The target was the transcription factor Spi-C from Clupeocephala.

Target sequence: MFAGRKVRLFHFLFEMLEDPNMAHCVSWVPTDAGVFRFSSTNKDQVAALWGQRKGNKRPMTYQKMSRALRNYSRSGEIFKVKKKLTYQFSRDTLMSLRKCHRGSL

Starting minibinder sequence: QQQQQEQRAWNRHFRRFRRAYRRARRQIRRQAQQALQQGQQSAQQIQQQADRRIDRAYRRFFRRFLRANAREQQQIQQQAAAQGEEEEQQ

Modelled complex:
Amino acid sequence: MFAGRKVRLFHFLFEMLEDPNMAHCVSWVPTDAGVFRFSSTNKDQVAALWGQRKGNKRPMTYQKMSRALRNYSRSGEIFKVKKKLTYQFSRDTLMSLRKCHRGSL
Amino acid sequence: QQQQQEQRAWNRHFRRFRRAYRRARRQIRRQAQQALQQGQQSAQQIQQQADRRIDRAYRRFFRRFLRANAREQQQIQQQAAAQGEEEEQQ
């Protein structure tokens, strides 16, 4: 739990990826460390949940959420991979998220 | 057909989640406004307390949503699998 009032999108995505109940809409690519992919069919479910978590009154779409993901390339948390709907956490970000996740037990 | 059933179930459970969370959030904000009028705590303390309560409510209702949807998704998938086995045996 990051005690701040704002939830970061990359933290939200990590939480979703670690939850087996969300595997139908976003999942790890098992052969590549930190690589994840959205379901083409259910990706807007992830966006709806993100909009709800963030507190948006207007509907969040995958297109809008994906723009935020691409902005992470500048700060280095998440990179776009050259496969459909596929992204990758940087190694440093992934290690930090796993450390925080374990430490909150 | 299975995909449509899965989406309809998800939408139903998401709508229930949204309604319950927004009701709880409204109540928390109302209580925070009352605390501001009483003047016993700083506005910053009241806001931080309300934010923490809203976050806990979100996580509670989100987990409830996940459980309810997972149960229904499993039922839909089991029914589809049973129909496939029945058709192959005929």

All structures and binding outcomes described here were computed, not measured.

## Step 1: R18A

Binder Arg18, on helix 1, lay against target Gln52. The predicted consequence of R18A was weakened binding. Alanine hardly reached Gln52, and binder Asp51 lost its packing against target Arg5, suggesting that the long side chain helped seat the binder.

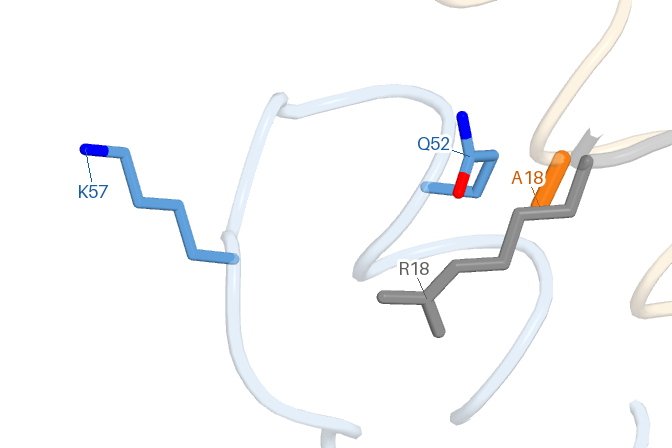
R18A is shown with the old side chain in gray, the new one in orange, and target Gln52 and Lys57 in blue. Only one of the repeated predictions is pictured each time, with dashes for its possible hydrogen bonds; the discussion ignores those that don't recur across predictions.

## Step 2: Q47E and Y58F

On binder helix 2, Gln47 had no persistent contact, while Tyr58 rested on target Gln52 and Arg53. The modelled outcome of Q47E with Y58F was a less stable complex. Glu47 remained unengaged, and Phe58 met target Phe12 and Arg53. Either the lost hydroxyl or the added charge could have been responsible.

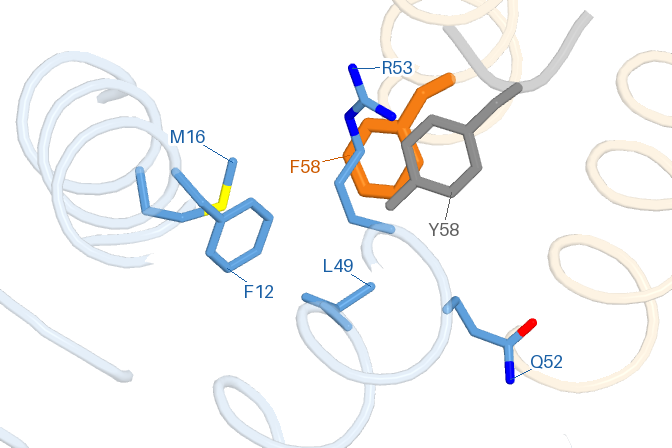
Y58F is shown with target Phe12, Gln52 and Arg53.

## Step 3: R18Q and F61L

R18Q altered the binder arginine touching target Gln52, and F61L altered a helix 2 residue without a regular partner. Together they tended to worsen predicted binding greatly. The binder could not be placed reliably, so no contacts explained the loss.

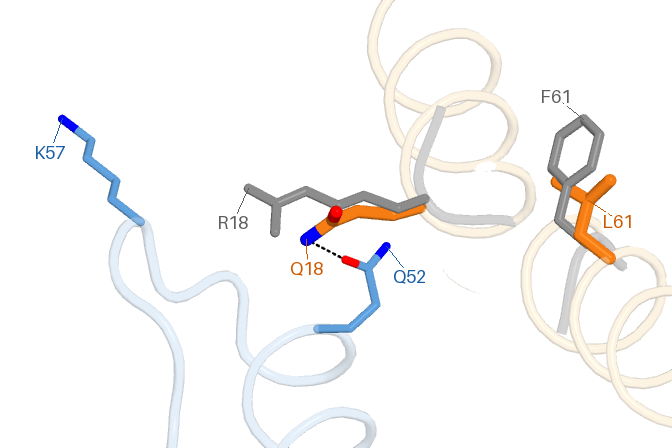
R18Q and F61L are shown with target Gln52 and Lys57.

## Step 4: D51Q and Y58F

Binder Asp51, on helix 2, formed a salt bridge with target Arg5, and binder Tyr58 contacted target Gln52 and Arg53. Computed binding after D51Q and Y58F was weaker. Neutral Gln51 only grazed Arg5, while Phe58 kept both partners and added target Leu105. The broken salt bridge was a plausible cause, although Y58F, shared with step 2, may also have contributed.

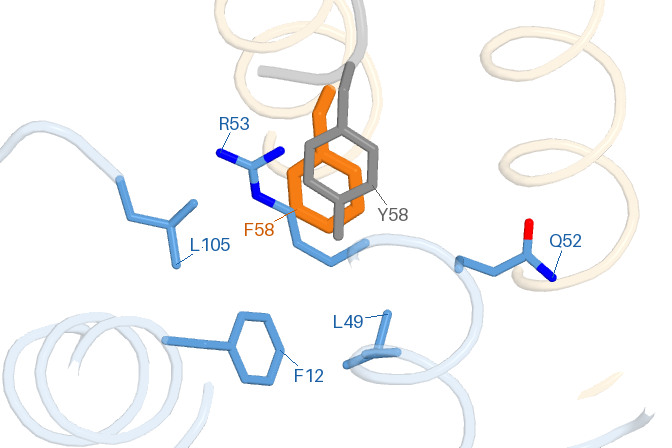
Y58F is shown with target Gln52, Arg53 and Leu105.

## Step 5: Q7H and F17Y

On binder helix 1, Gln7 hydrogen-bonded to target Gln45 and Phe17 leaned on target Gln52. With Q7H and F17Y applied, binding was predicted to be reduced. Tyr17 retained its contact, but His7 scarcely met Gln45, making the missing hydrogen bond a possible explanation.

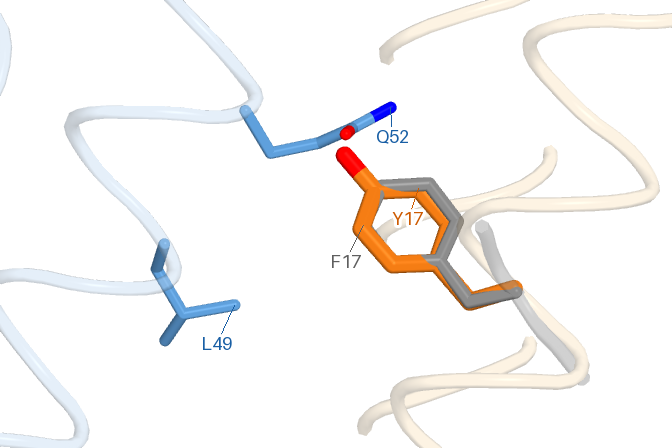
F17Y is shown with target Leu49 and Gln52.

## Step 6: R18S

R18S put a small polar residue where binder Arg18 had touched target Gln52. The modelled interface was likely worse than that of the running best. Ser18 hydrogen-bonded to Gln52, and binder Tyr21 settled against the same residue. These gains apparently did not replace the packing of arginine's long side chain.

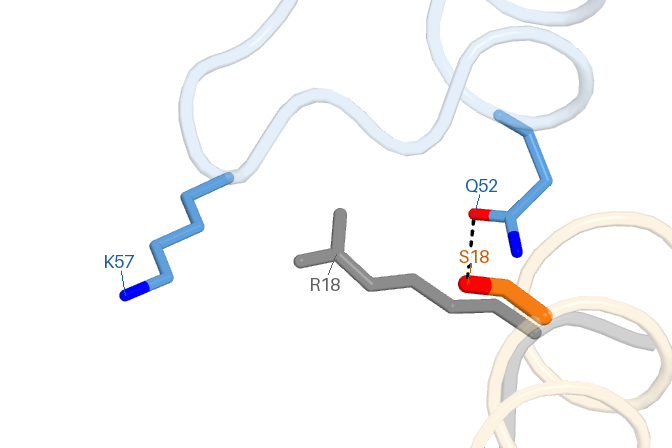
R18S is shown with target Gln52 and Lys57.

## Step 7: W10H

Binder Trp10, on helix 1, hydrogen-bonded to target Gln45 and covered both it and target Leu49. The predicted consequence of W10H was severely weakened binding. No dependable bound arrangement emerged. Histidine can also donate a hydrogen bond, so the broad nonpolar face of tryptophan may have been what mattered.

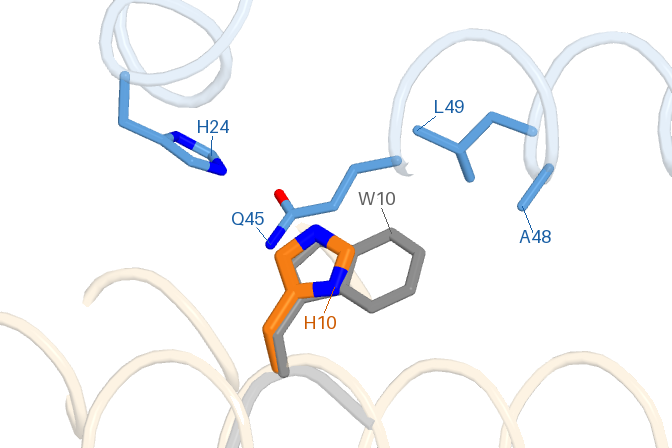
W10H is overlaid on the earlier design's pose, with target Gln45 and Leu49.

## Step 8: Q7N and R59V

Binder Gln7 hydrogen-bonded to target Gln45, whereas binder Arg59, on helix 2, had no lasting contact. The computed outcome of Q7N with R59V was a strongly destabilized complex. The binder's position became uncertain. Asparagine may have been too short to reach Gln45, and valine is poorly suited to helices, but the effects were not separated.

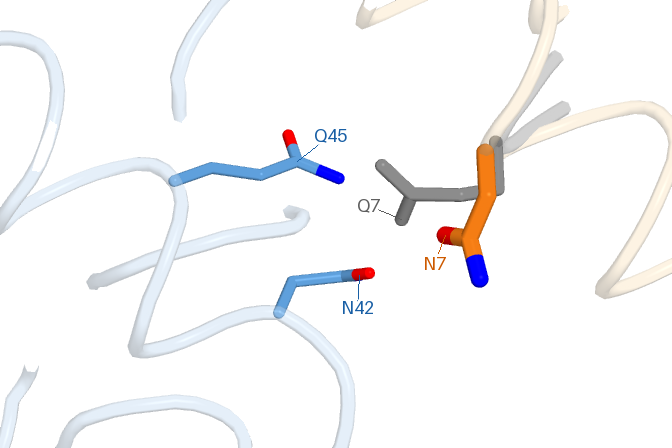
Q7N is shown with target Asn42 and Gln45.

## Step 9: F17H and R18Y

F17H and R18Y replaced neighbouring binder residues that both pressed against target Gln52. The pair tended to worsen modelled binding sharply. Without a trustworthy placement, the loss could not be traced to either change.

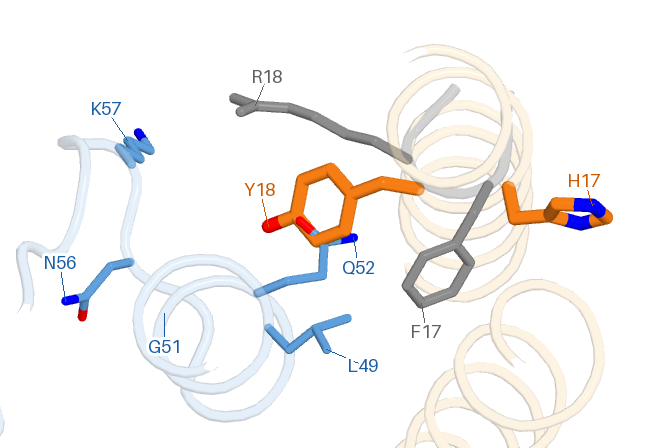
F17H and R18Y are overlaid on the earlier design's pose, with target Leu49, Gln52 and Lys57.

## Step 10: Y58D

Y58D introduced a short acidic side chain where binder Tyr58 had lain on target Gln52 and Arg53. Predicted binding after the change was much stronger, and this variant replaced the starting design as the running best.

Asp58 formed salt bridges with target Arg5 and Arg53 and packed against the latter, so its charge probably suited this basic patch. The binder also shifted: its Tyr21 met target Gln52, its Ala32 met target Phe2, and its Phe62 left target Met16. Binder Arg25 came near the like-charged target Arg5, apparently a tolerable cost.

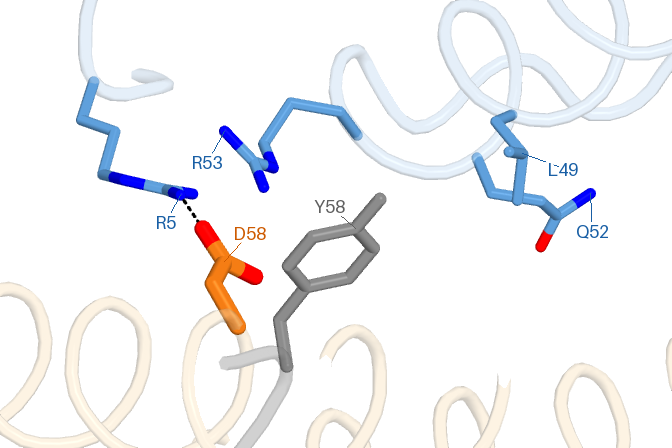
Y58D is shown with target Arg5, Gln52 and Arg53.

## Step 11: Y21V

Y21V shortened the binder helix 1 residue that now touched target Gln52. The computed complex was far less favorable with this change applied, and its geometry was unresolved. Valine may have lacked the reach of tyrosine or disturbed the helix.

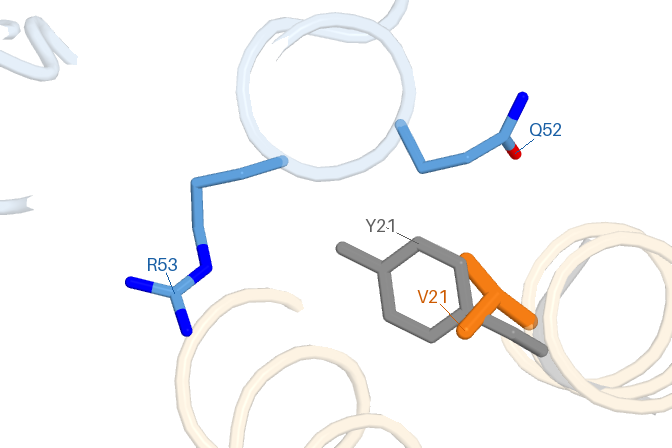
Y21V is overlaid on the earlier design's pose, with target Gln52 and Arg53.

## Step 12: I54V and D58E

Binder Ile54, on helix 2, contacted target Arg5, while binder Asp58 bridged target Arg5 and Arg53. The modelled interface for I54V with D58E was likely far worse than that of the running best.

The binder moved, Val54 disengaged, and Glu58 touched target Leu49 but kept only the Arg53 salt bridge. Binder Phe14 left Leu49, and binder Arg59 paired with target Glu15. Releasing Arg5 at both changed positions may have outweighed that new pairing.

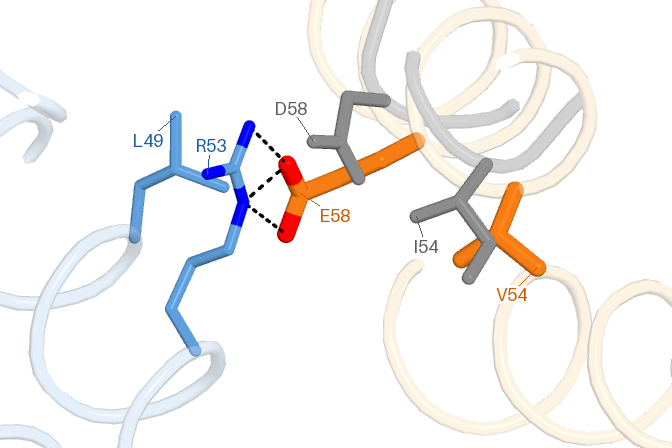
D58E and I54V are shown with target Leu49 and Arg53, with the old binder overlaid on the new pose.

## Step 13: D58W

D58W replaced the binder aspartate paired with target Arg5 and Arg53. The predicted consequence was roughly preserved binding, and the running best kept Asp58.

Trp58 lay against target Gln52 and Arg53, binder Asp55 took up a salt bridge with Arg53, and binder Phe62 reached target Met16 and Met22. Binder Phe17 and Tyr21 left Gln52, while binder Arg25 no longer sat near Arg5. New packing and reduced repulsion seemingly offset the losses.

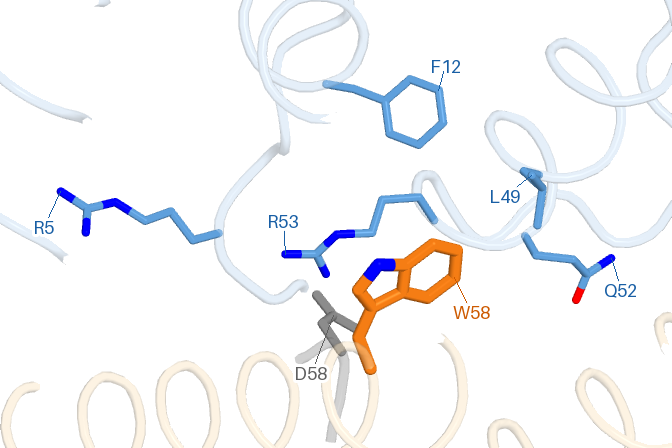
D58W is shown with target Arg5, Gln52 and Arg53.

## Step 14: R18A and R52Q

Binder Arg18 still contacted target Gln52, and the binder's own Arg52, on helix 2, had no consistent partner. The modelled outcome of R18A with R52Q was a greatly destabilized complex. No reliable arrangement was found. The result agreed with step 1, although R52Q could have added to the loss.

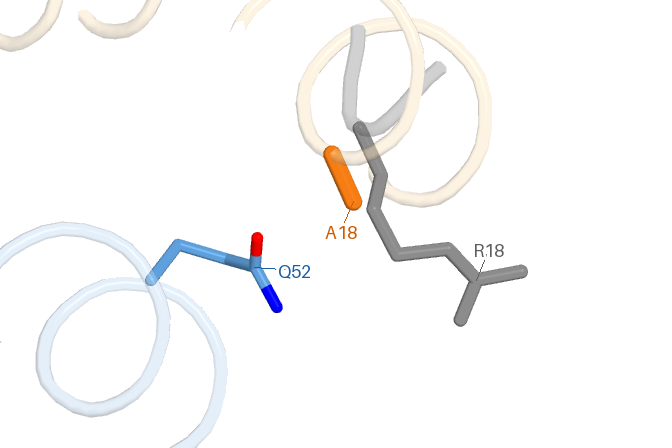
R18A is overlaid on the earlier design's pose, with target Gln52.

## Step 15: Q73F

Q73F placed an aromatic ring at a binder helix 2 position with no sustained target contact. It tended to worsen computed binding markedly. The binder's placement was uncertain, and the contacts offered no explanation.

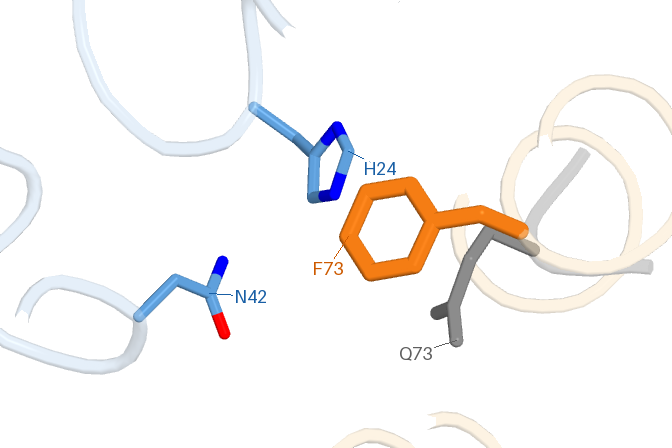
Q73F is shown with target His24 and Asn42.

## Step 16: D58W and L66A

Binder Asp58 paired with target Arg5 and Arg53, and binder Leu66, further along helix 2, touched target Met22. Predicted binding after D58W and L66A was stronger, and both changes were carried forward.

Trp58 covered target Leu49, Gln52 and Arg53, and Ala66 sat against target Asn21. The gains and losses elsewhere matched step 13. Because D58W alone had been about neutral, L66A appeared to supply the advantage, at least alongside Trp58. The smaller side chain perhaps let helix 2 fit more closely.

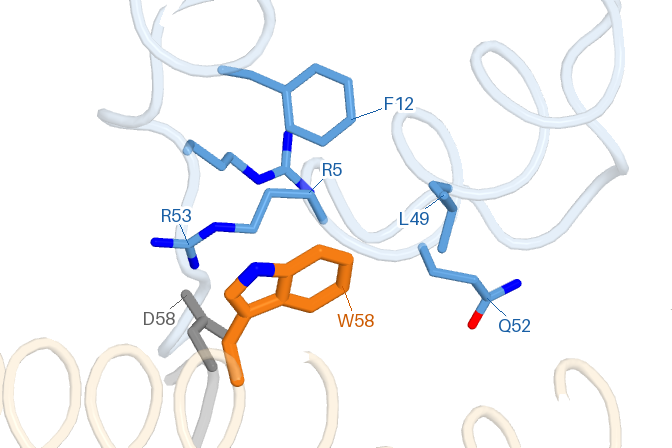
D58W is shown with target Leu49, Gln52 and Arg53.

## Step 17: F14I and I46M

Binder Phe14, on helix 1, spanned target Ala48, Leu49 and Gln52, and binder Ile46, on helix 2, touched target Phe2. With F14I and I46M applied, binding was expected to be greatly reduced. Ile14 retained only Leu49, Met46 made no stable contact, and binder Ala66 left target Asn21. Lost nonpolar packing at either changed site could have accounted for this.

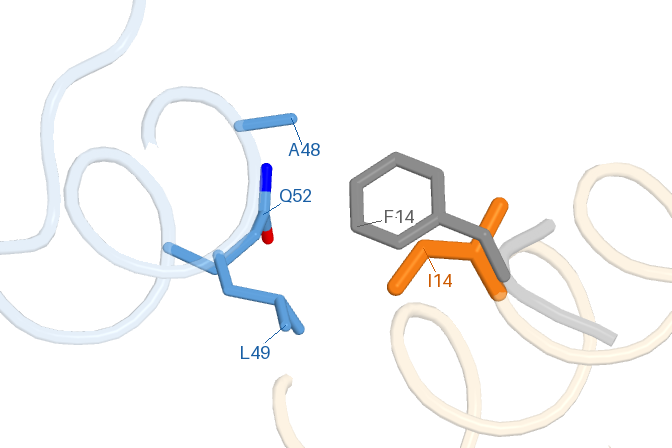
F14I is shown with target Ala48, Leu49 and Gln52.

## Step 18: D51E

By now, binder Asp51 only brushed target Gly4. The computed interface for D51E was likely about equal to that of the running best, and the change was not kept. Glu51 just reached target Arg5, and binder Arg22 gained a hydrogen bond to target Gln52. The acid's length seemed to matter little at this peripheral position.

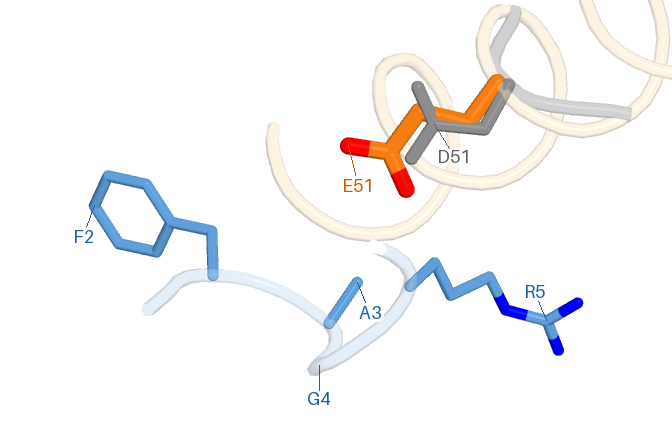
D51E is shown with target Gly4 and Arg5.

## Step 19: R25Q and A32V

On binder helix 1, Arg25 lightly touched target Gln52 and Gly55, and Ala32 lay against target Phe2. The predicted consequence of R25Q with A32V was much weaker binding. No credible placement resulted. Valine may have crowded Phe2, but an effect of losing the arginine could not be excluded.

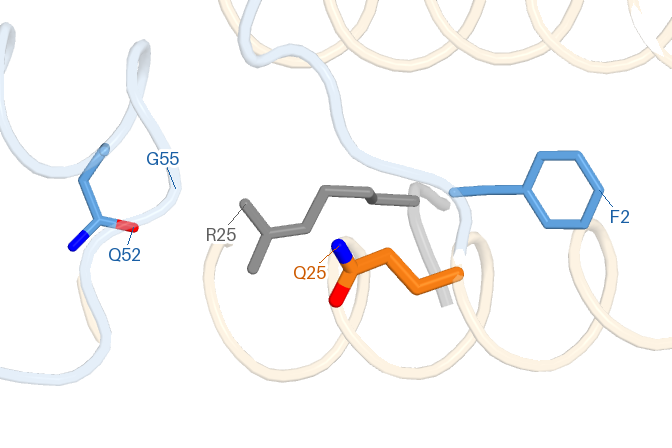
R25Q is overlaid on the earlier design's pose, with target Phe2, Gln52 and Gly55.

## Final design and target preferences

The overall best design came from step 16. It differed from the start by Y58W and L66A and was predicted to bind far better, with a confidently modelled interface.

Final sequence: QQQQQEQRAWNRHFRRFRRAYRRARRQIRRQAQQALQQGQQSAQQIQQQADRRIDRAWRRFFRRFARANAREQQQIQQQAAAQGEEEEQQ

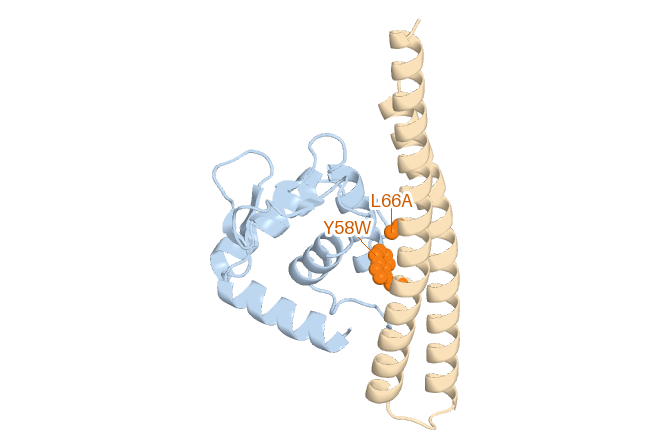
The final complex is shown with the target in pale blue, the binder in pale orange, and the Y58W and L66A side chains as orange spheres.

On binder helix 1, the predictions favored hydrogen bonds from Gln7 and Trp10 to target Gln45, aromatic Phe14 and Phe17 against target Leu49, and long Arg18 against target Gln52. Single changes supported Trp10 and Arg18, as well as Tyr21 in the Asp58 design; the others were tested only in pairs. Binder Ala32, Leu36, Ile46 and Gln47 formed a further patch around target Phe2.

On binder helix 2, the predictions favored either aspartate at position 58, bridging target Arg5 and Arg53, or tryptophan, with binder Asp55 supplying the Arg53 salt bridge. Tryptophan fared best with a small residue at binder position 66, beside target Asn21, while binder Phe62 covered target Met16, Met22 and Leu49.

The predictions argued against shrinking the helix 1 contact residues and against the tested pairs containing phenylalanine or glutamate at binder position 58. They also cautioned against treating positions without target contacts, such as binder Gln73, as free to change.